Editing a nanobody against an acetyltransferase

The target is ribosomal-protein-alanine N-acetyltransferase from Candidatus Thermoplasmatota.

Target sequence: MEARIRDMVLEDLPWVVATAHRTLSERYRPSLFTDILARWPRGCLIAEASGRRVGFLMGALYGSEARVLMVAVVEEFRRRGIGTALMEEFERRAKESGAQRITLEVRTSNDGAIRLYRRLGYRVVGTLISYYADGSDAFLMEKVLEH

Starting nanobody, numbered sequentially like the target: QVQLQESGGGLVQAGGSLRLSCAASGNISSIYSMGWYRQAPGKERELVASITSYGSTNYADSVKGRFTISRDNAKNTVYLQMNSLKPEDTAVYYCAALVYQRAGSLSPGIPLEKYWGQGTQVTVSS

Predicted structure:
């Protein structure tokens, strides 16, 4: 079954919150998710496969700069290109909205995600010391978008 | 947590130049980017140029080749060199910073917070 990427809608948020808590090892206030969705609905995506939601991406736009705030794929559907599909659709939406680059943060220990982002054309441009609540460091990664 | 102090605006004839400065103070280690926006009467505030803490720059199409943004890390100051000024560049120019947020026990991944300066008028006469 092919994965389909669609707009996130308000009715998706309970599932998104639960999935973020299971998948990302961070706790977020539910109001954060409504705020992100309201700021830039086009930058918030749901991946569907096999008749169910299997992943999501939430982003933000600051003029010509887009940012990936959160991306997650449910464990059973990882390594099937769903993360790639979410990121590629986000890139299309960011370009459509005038973005000239995309940036994101990733745990320095998350080798799998780092490899994925490098394959998608992201490069490490900085290190954020003790960025995460548990004191872990992050890489700041950037992809310059072609017009 | 971040304070921005602008200077350098004024009146200039078309074809002339101005240099805007914006000094940042406060929690400067959390700054992701700094930049300049402008707002002409009856229009929305628009990005003119920005520079990230790691040196990447962006420019609006309307100013490419005429404006240059740069940063002095020692002074935590960004500059906008504006050359070949046109009457349509007339606007209030605002310094802005995008800053990483930390919200109690919440993890990063929340939107950047935007801080604004007070604005400086640039008027380009024909």
């Amino acid at each position: 079954m092919e994965a389909r990427i669609r707009d996130m809608v308000l009715e998706d948020l309970p599932w998104v919150v639960a999935t973020a808590h299971r998948t990302l090892s961070e706790r977020y206030r539910p109001s954060l998710f409504t705020d992100i969705l309201a700021r830039w609905p086009r930058g918030c995506l749901i991946a569907e496969a096999s008749g169910r939601r299997v992943g999501f991406l939430m982003g933000a736009l600051y003029g010509s700069e887009a940012r990936v705030l959160m991306v997650a794929v449910v464990e059973e559907f990882r390594r099937r290109g769903i993360g790639t599909a979410l990121m590629e659709e986000f890139e299309r939406r960011a370009k459509e909205s005038g973005a000239q680059r995309i940036t994101l943060e990733v745990r320095t220990s998350n080798d799998g995600a780092i490899r994925l982002y490098r394959r998608l054309g992201y490069r490490v441009v900085g290190t954020l010391i003790s960025y995460y609540a548990d004191g872990s460091d992050a890489f700041l990664m950037e992809k310059v978008l072609e017009h | 947590q971040v304070q921005l102090q602008e200077s350098g605006g004024g009146l200039v004839q078309a074809g002339g130049s101005l240099r805007l400065s914006c000094a940042a103070s406060g929690n400067i280690s959390s700054i992701y980017s700094m930049g300049w926006y402008r707002q002409a009467p009856g229009k929305e505030r628009e990005l003119v140029a920005s520079i990230t803490s790691y040196g990447s720059t962006n420019y609006a199409d309307s100013v490419k080749g005429r404006f240059t943004i740069s940063r002095d890390n020692a002074k935590n100051t960004v500059y906008l060199q504006m050359n070949s000024l046109k009457p349509e560049d007339t606007a209030v120019y605002y310094c802005a910073a995008l800053v990483y947020q930390r919200a109690g026990s919440l993890s990063p991944g929340i939107p950047l917070e935007k801080y604004w300066g007070q604005g400086t008028q640039v008027t380009v006469s024909s």

All structures and binding effects described here are computed predictions, not measurements.

Q: Trial 1 applies Y32N/S105R/S107T to the starting nanobody, the initial reference. In CDR1, Y32 hydrogen-bonds to target E65 and T103 and packs against both and L140. In CDR3, S105 grazes target A133, and S107 rests on target E26 and Y28. What happens?

A: Predicted affinity decreases sharply, and no reliable binding pose emerges. Asparagine may be too short to replace tyrosine's contacts, though either CDR3 edit could contribute.

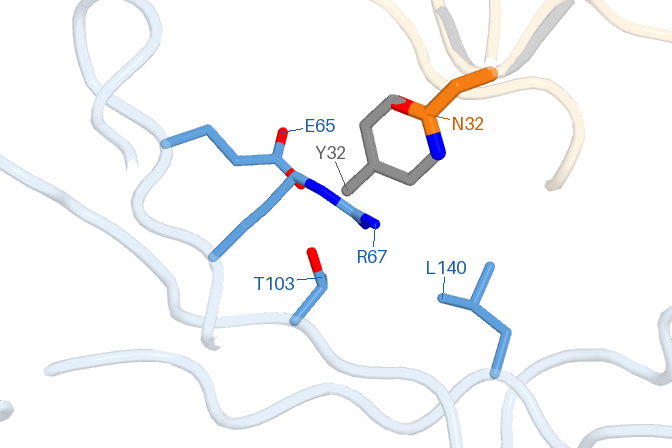
Y32N near target E65, R67, T103 and L140, with old side chains gray, new ones orange and target residues blue in all close-ups. The close-ups each come from a single predicted structure, whose polar contacts are dashed; a bond that most other predictions lack is treated as absent in the text.

Q: Trial 2 makes L106R/K114E in CDR3. L106 lies against target Y28 and R29, while K114 has no lasting contact. How does the pair fare?

A: Predicted affinity increases, and this becomes the reference. E114 forms a salt bridge with target R39 and packs against target Y62, while R106 only brushes target Y131. Replacing a positive charge with a negative one near an arginine plausibly helps.

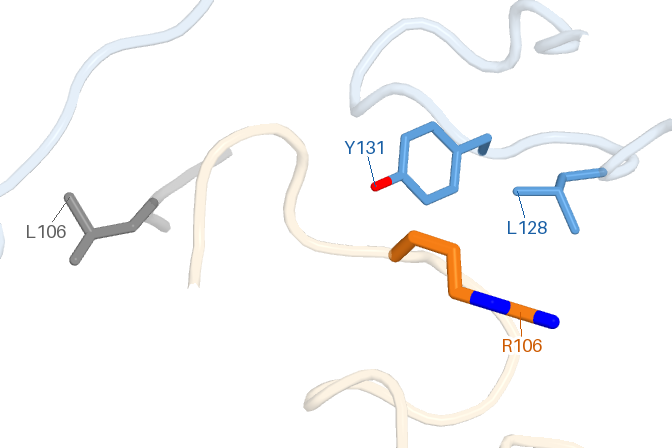
L106R beside target L128 and Y131.

Q: Trial 3 is S56R/L112N. S56 in CDR2 hydrogen-bonds to target E142. L112 in CDR3 packs against target Y62 and R67, and its backbone hydrogen-bonds to that tyrosine. What is the effect?

A: The pair is predicted to be strongly deleterious, leaving the pose uncertain. Arginine could pair with glutamate but may not fit here, and asparagine gives up leucine's nonpolar surface.

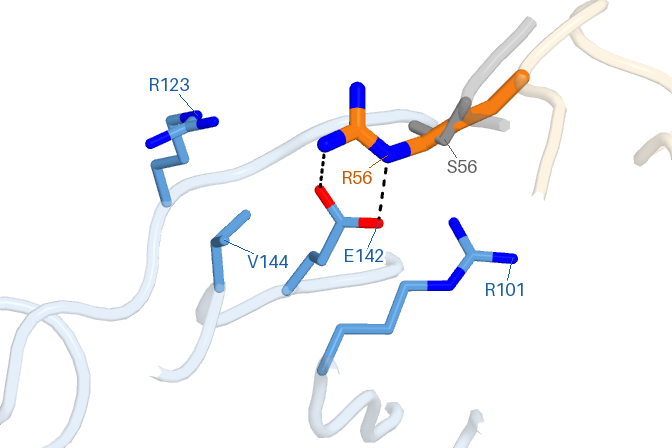
S56R with target R101, R123, E142 and V144.

Q: Trial 4 tests L98E/R106D/E114G in CDR3. L98 and E114 both touch target Y62, E114 also pairs with target R39, and R106 skims target Y131. What follows?

A: A large decrease in predicted affinity follows, with no dependable pose. Glycine cannot keep the salt bridge, and glutamate at 98 is probably a poor partner for an aromatic ring.

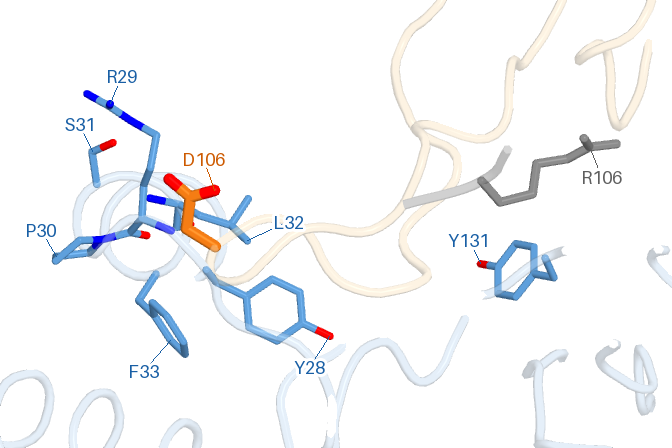
R106D among target Y28, R29, P30, S31, L32, F33 and Y131.

Q: Trial 5 brings L98R/P108G/P111N to CDR3. L98 contacts target Y62. P108 packs against target E26, Y131 and Y132, with a backbone hydrogen bond to target Y28. P111 sits on target L32, I36 and L69. How does the design respond?

A: The edits are predicted to be highly deleterious, and the model cannot place the nanobody with confidence. Removing both prolines likely loosens the loop and sacrifices nonpolar packing, while position 98 again takes a charge.

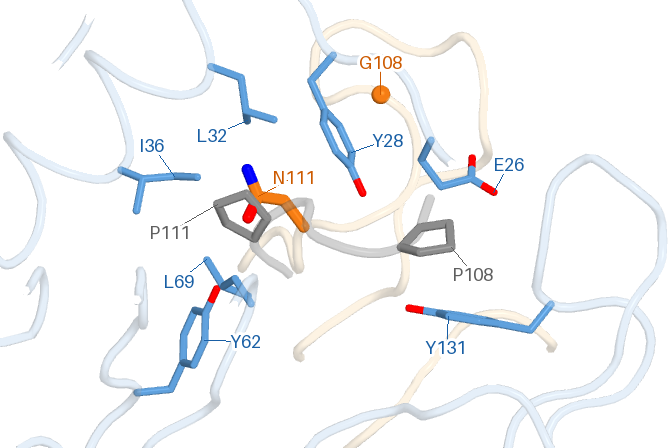
P108G and P111N with target E26, Y28, L32, I36, Y62, L69 and Y131.

Q: Trial 6 combines Y59S/L112K. Y59 in CDR2 hydrogen-bonds through its backbone to target Q100, and L112 lies against target Y62 and R67. What results?

A: Predicted affinity decreases steeply, without a trustworthy pose. Lysine may be repelled by target R67. Serine could keep a backbone bond, but losing the tyrosine ring may matter too.

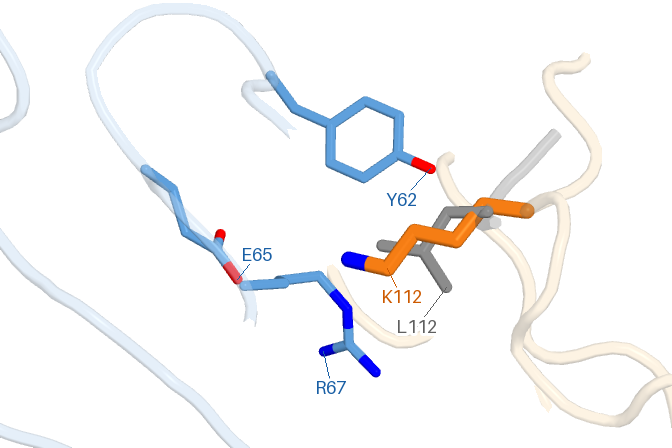
L112K near target Y62, E65 and R67.

Q: Trial 7 makes Y100V/G109L/P111W in CDR3. Y100 hydrogen-bonds to target E105 and packs against it, L128 and Y131. G109 lightly touches target Y28, L32, I36, L69, M70 and Y131, and P111 rests on the same leucines and isoleucine. What does this do?

A: It is predicted to be severely deleterious, and no convincing pose forms. The loop appears closely enclosed at 109 and 111, so larger side chains probably clash despite being hydrophobic. Valine also lacks tyrosine's reach.

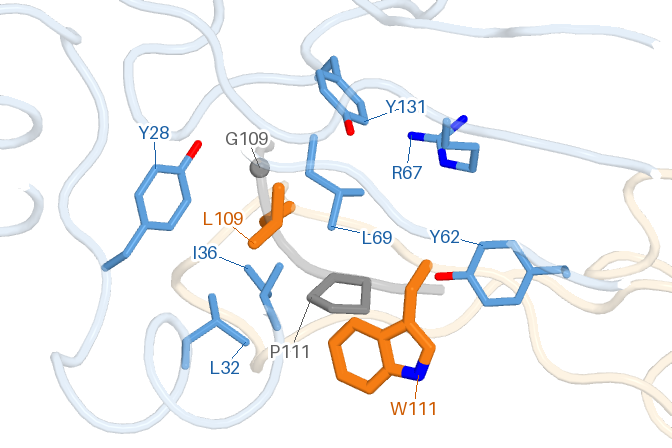
G109L and P111W amid target Y28, L32, I36, Y62, R67, L69 and Y131.

Q: Trial 8 is R106F/E114Y. R106 grazes target Y131, while E114 pairs with target R39 and touches target Y62. Where does this lead?

A: The pair is predicted to be roughly neutral, so the reference stays. F106 packs against target Y131, and Y114 keeps contact with target Y62 without the salt bridge. Either aromatic packing offsets that loss or the bridge contributes little.

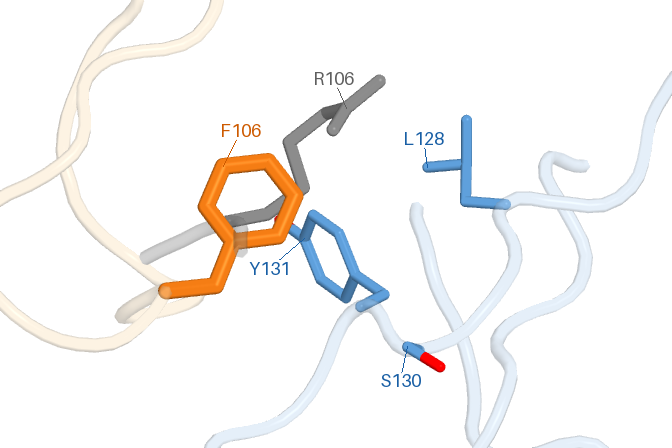
R106F beside target L128, S130 and Y131.

Q: Trial 9 tests Y54T/L112Y. Y54 in CDR2 covers target V125 and L140, and L112 contacts target Y62 and R67. What is the outcome?

A: Predicted affinity decreases greatly, and the pose is unresolved. Threonine probably covers less of the hydrophobic strand surface, while tyrosine may be too bulky at 112.

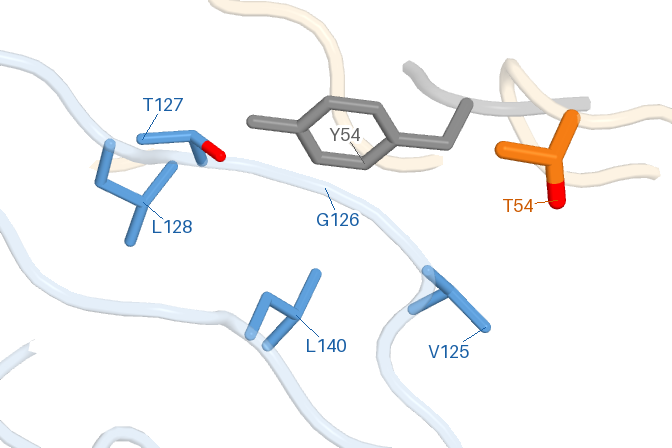
Y54T with target V125, G126, T127, L128 and L140.

Q: Trial 10 makes S50Q/N58D in CDR2. S50 has no consistent contact. N58 hydrogen-bonds to target S64 and R101 and touches target Q100. What happens?

A: The pair is predicted to be beneficial and becomes the reference. Q50 reaches target S64 with a hydrogen bond. D58 keeps its own bond to that serine and forms a salt bridge with target R101. Added reach and complementary charge likely outweigh a lost hydrogen bond between binder Y32 and target T103.

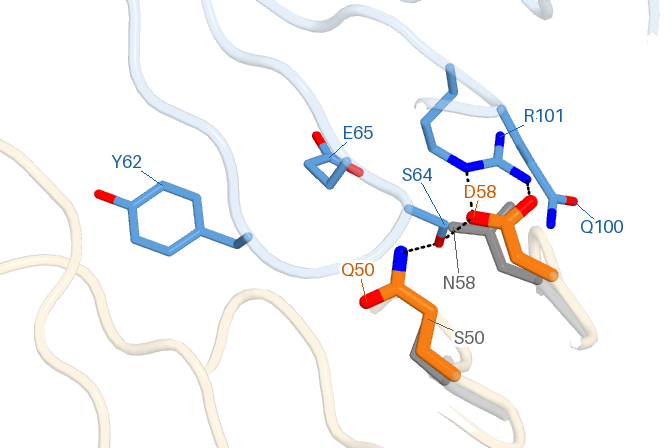
N58D and S50Q with target Y62, S64, E65, Q100 and R101.

Q: Trial 11 is Y59I/Y100Q. The Y59 backbone bonds to target Q100. Binder Y100 hydrogen-bonds to target E105 and packs against it, L128 and Y131. How does this compare?

A: Predicted affinity decreases. Both hydrogen bonds survive, but the new glutamine packs only against target Y131. Reduced packing could be responsible, as could a role of Y59 that the contacts do not reveal.

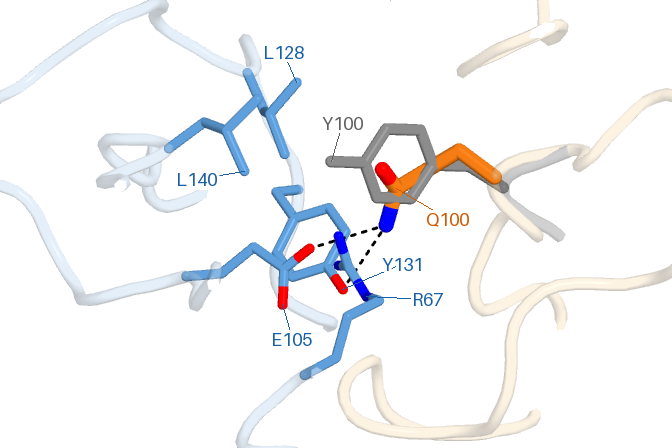
Y100Q near target R67, E105, L128, Y131 and L140.

Q: Trial 12 introduces T52N/L98Y/S105Y. T52 in CDR2 just reaches target E65, L98 packs against target Y62, and S105 now has no stable contact. What is the effect?

A: Predicted affinity increases, making this the reference. N52 hydrogen-bonds to target E65, Y98 packs against target Y62, and Y105 brushes target Y131. Binder Q50 gains a hydrogen bond to the backbone of target Y62, and the binder S107 backbone gains one to target Y131. These gains apparently outweigh binder Y32 leaving target L140, and binder Y100 losing its bond to target E105 and its packing on L128.

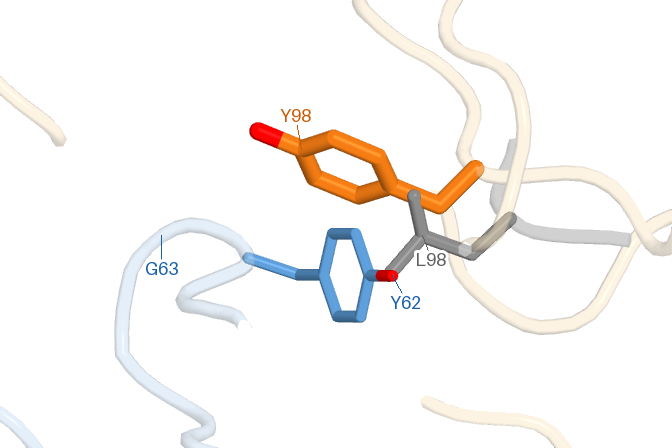
L98Y beside target Y62 and G63.

Q: Trial 13 makes N52T/Y59E. N52 hydrogen-bonds to target E65, and the Y59 backbone to target Q100. How does the design fare?

A: The pair is predicted to be deleterious. E59 keeps the backbone bond, but T52 makes only slight contact with target E65. This suggests asparagine's reach is useful, although losing Y59 could also explain the result.

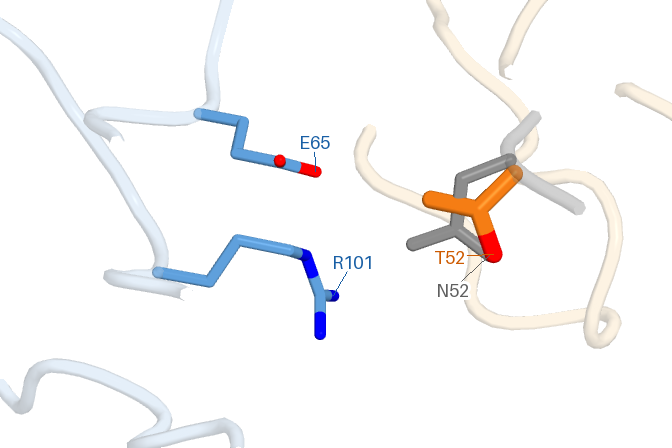
N52T with target E65 and R101.

Q: Trial 14 tests Q50S/Y98E. Q50 hydrogen-bonds to target S64 and the backbone of target Y62, while Y98 packs against that tyrosine. What follows?

A: Predicted affinity decreases drastically, with no credible pose. Earlier references tolerate serine at 50, so suspicion falls mainly on glutamate at 98, which also appears in trial 4.

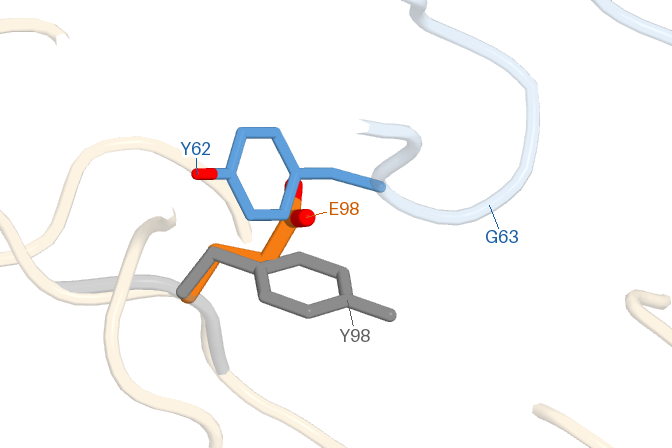
Y98E near target Y62 and G63.

Q: Trial 15 is P111S/L112I. P111 packs against target L32, I36, R39 and L69. L112 rests on target Y62, and its backbone hydrogen-bonds to target R39 and Y62. What results?

A: The pair is predicted to be strongly deleterious. S111 makes no sustained contact, and I112 still touches target Y62 but loses the backbone bonds. Serine likely leaves the hydrophobic patch uncovered, and either edit could shift the loop.

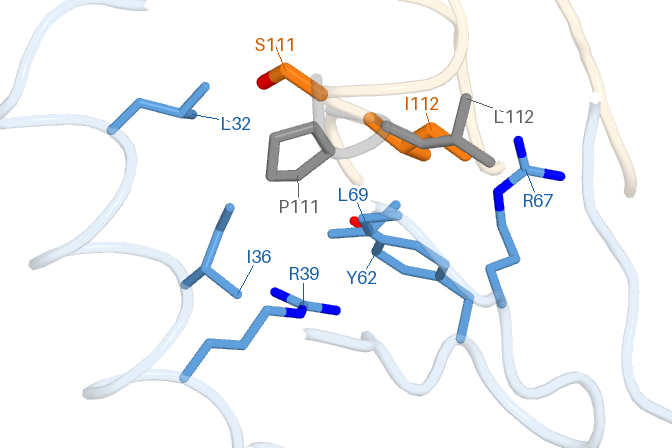
L112I and P111S among target L32, I36, R39, Y62, R67 and L69.

Q: Trial 16 combines N52H/L112K. N52 bonds to target E65, while L112 packs against target Y62 and bonds through its backbone to target R39 and Y62. What happens?

A: There is a large decrease in predicted affinity. H52 hydrogen-bonds to and packs against target E65 and R101, but K112 merely grazes target R39, and binder P111 loses target L69. Since position 52 gains contacts, lysine is the likelier cause.

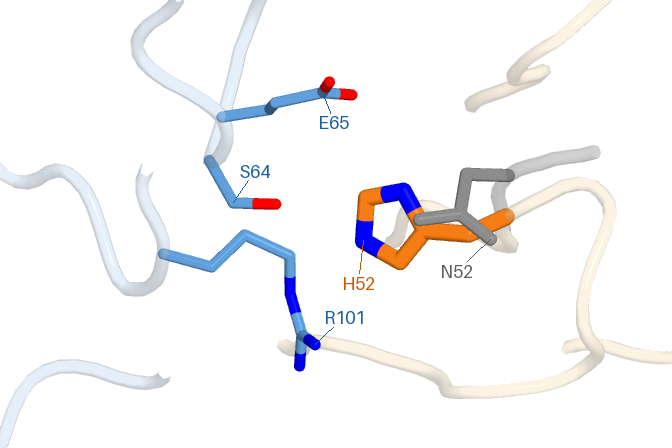
N52H with target S64, E65 and R101.

The best design is the reference from trial 12, carrying S50Q/T52N/N58D/L98Y/S105Y/L106R/K114E. Its pose is confidently modelled, and its predicted affinity is far above that of the start.

Final sequence: QVQLQESGGGLVQAGGSLRLSCAASGNISSIYSMGWYRQAPGKERELVAQINSYGSTDYADSVKGRFTISRDNAKNTVYLQMNSLKPEDTAVYYCAAYVYQRAGYRSPGIPLEEYWGQGTQVTVSS

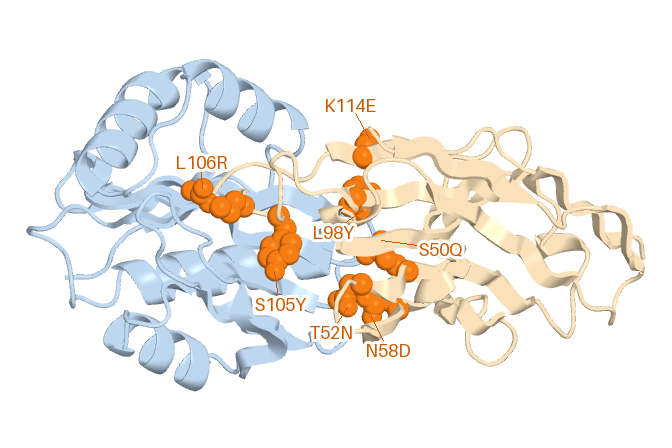
The whole final complex, with the target pale blue, the binder pale orange and side chains differing from the start as orange spheres.

Because edits always come in groups, preferences at single positions are inferences. In CDR3, the predictions favor P108 against target Y131 and Y132, a small residue at 109, P111 on target L32, I36 and L69, and L112 with an uncharged packing residue at 98, such as tyrosine, against target Y62. Positions 106 and 114 appear more permissive.

In CDR2, the predictions favor polar side chains with matching reach and charge: Q50 for target S64 and the Y62 backbone, N52 for target E65, and D58 for target R101. They also favor keeping binder Y32 against target E65, binder Y54 over target V125 and L140, and the tyrosines at 59 and 100. The edits to avoid, on these predictions, are charges at 98, added bulk at 109 or 111, and replacement of P108, P111 or L112.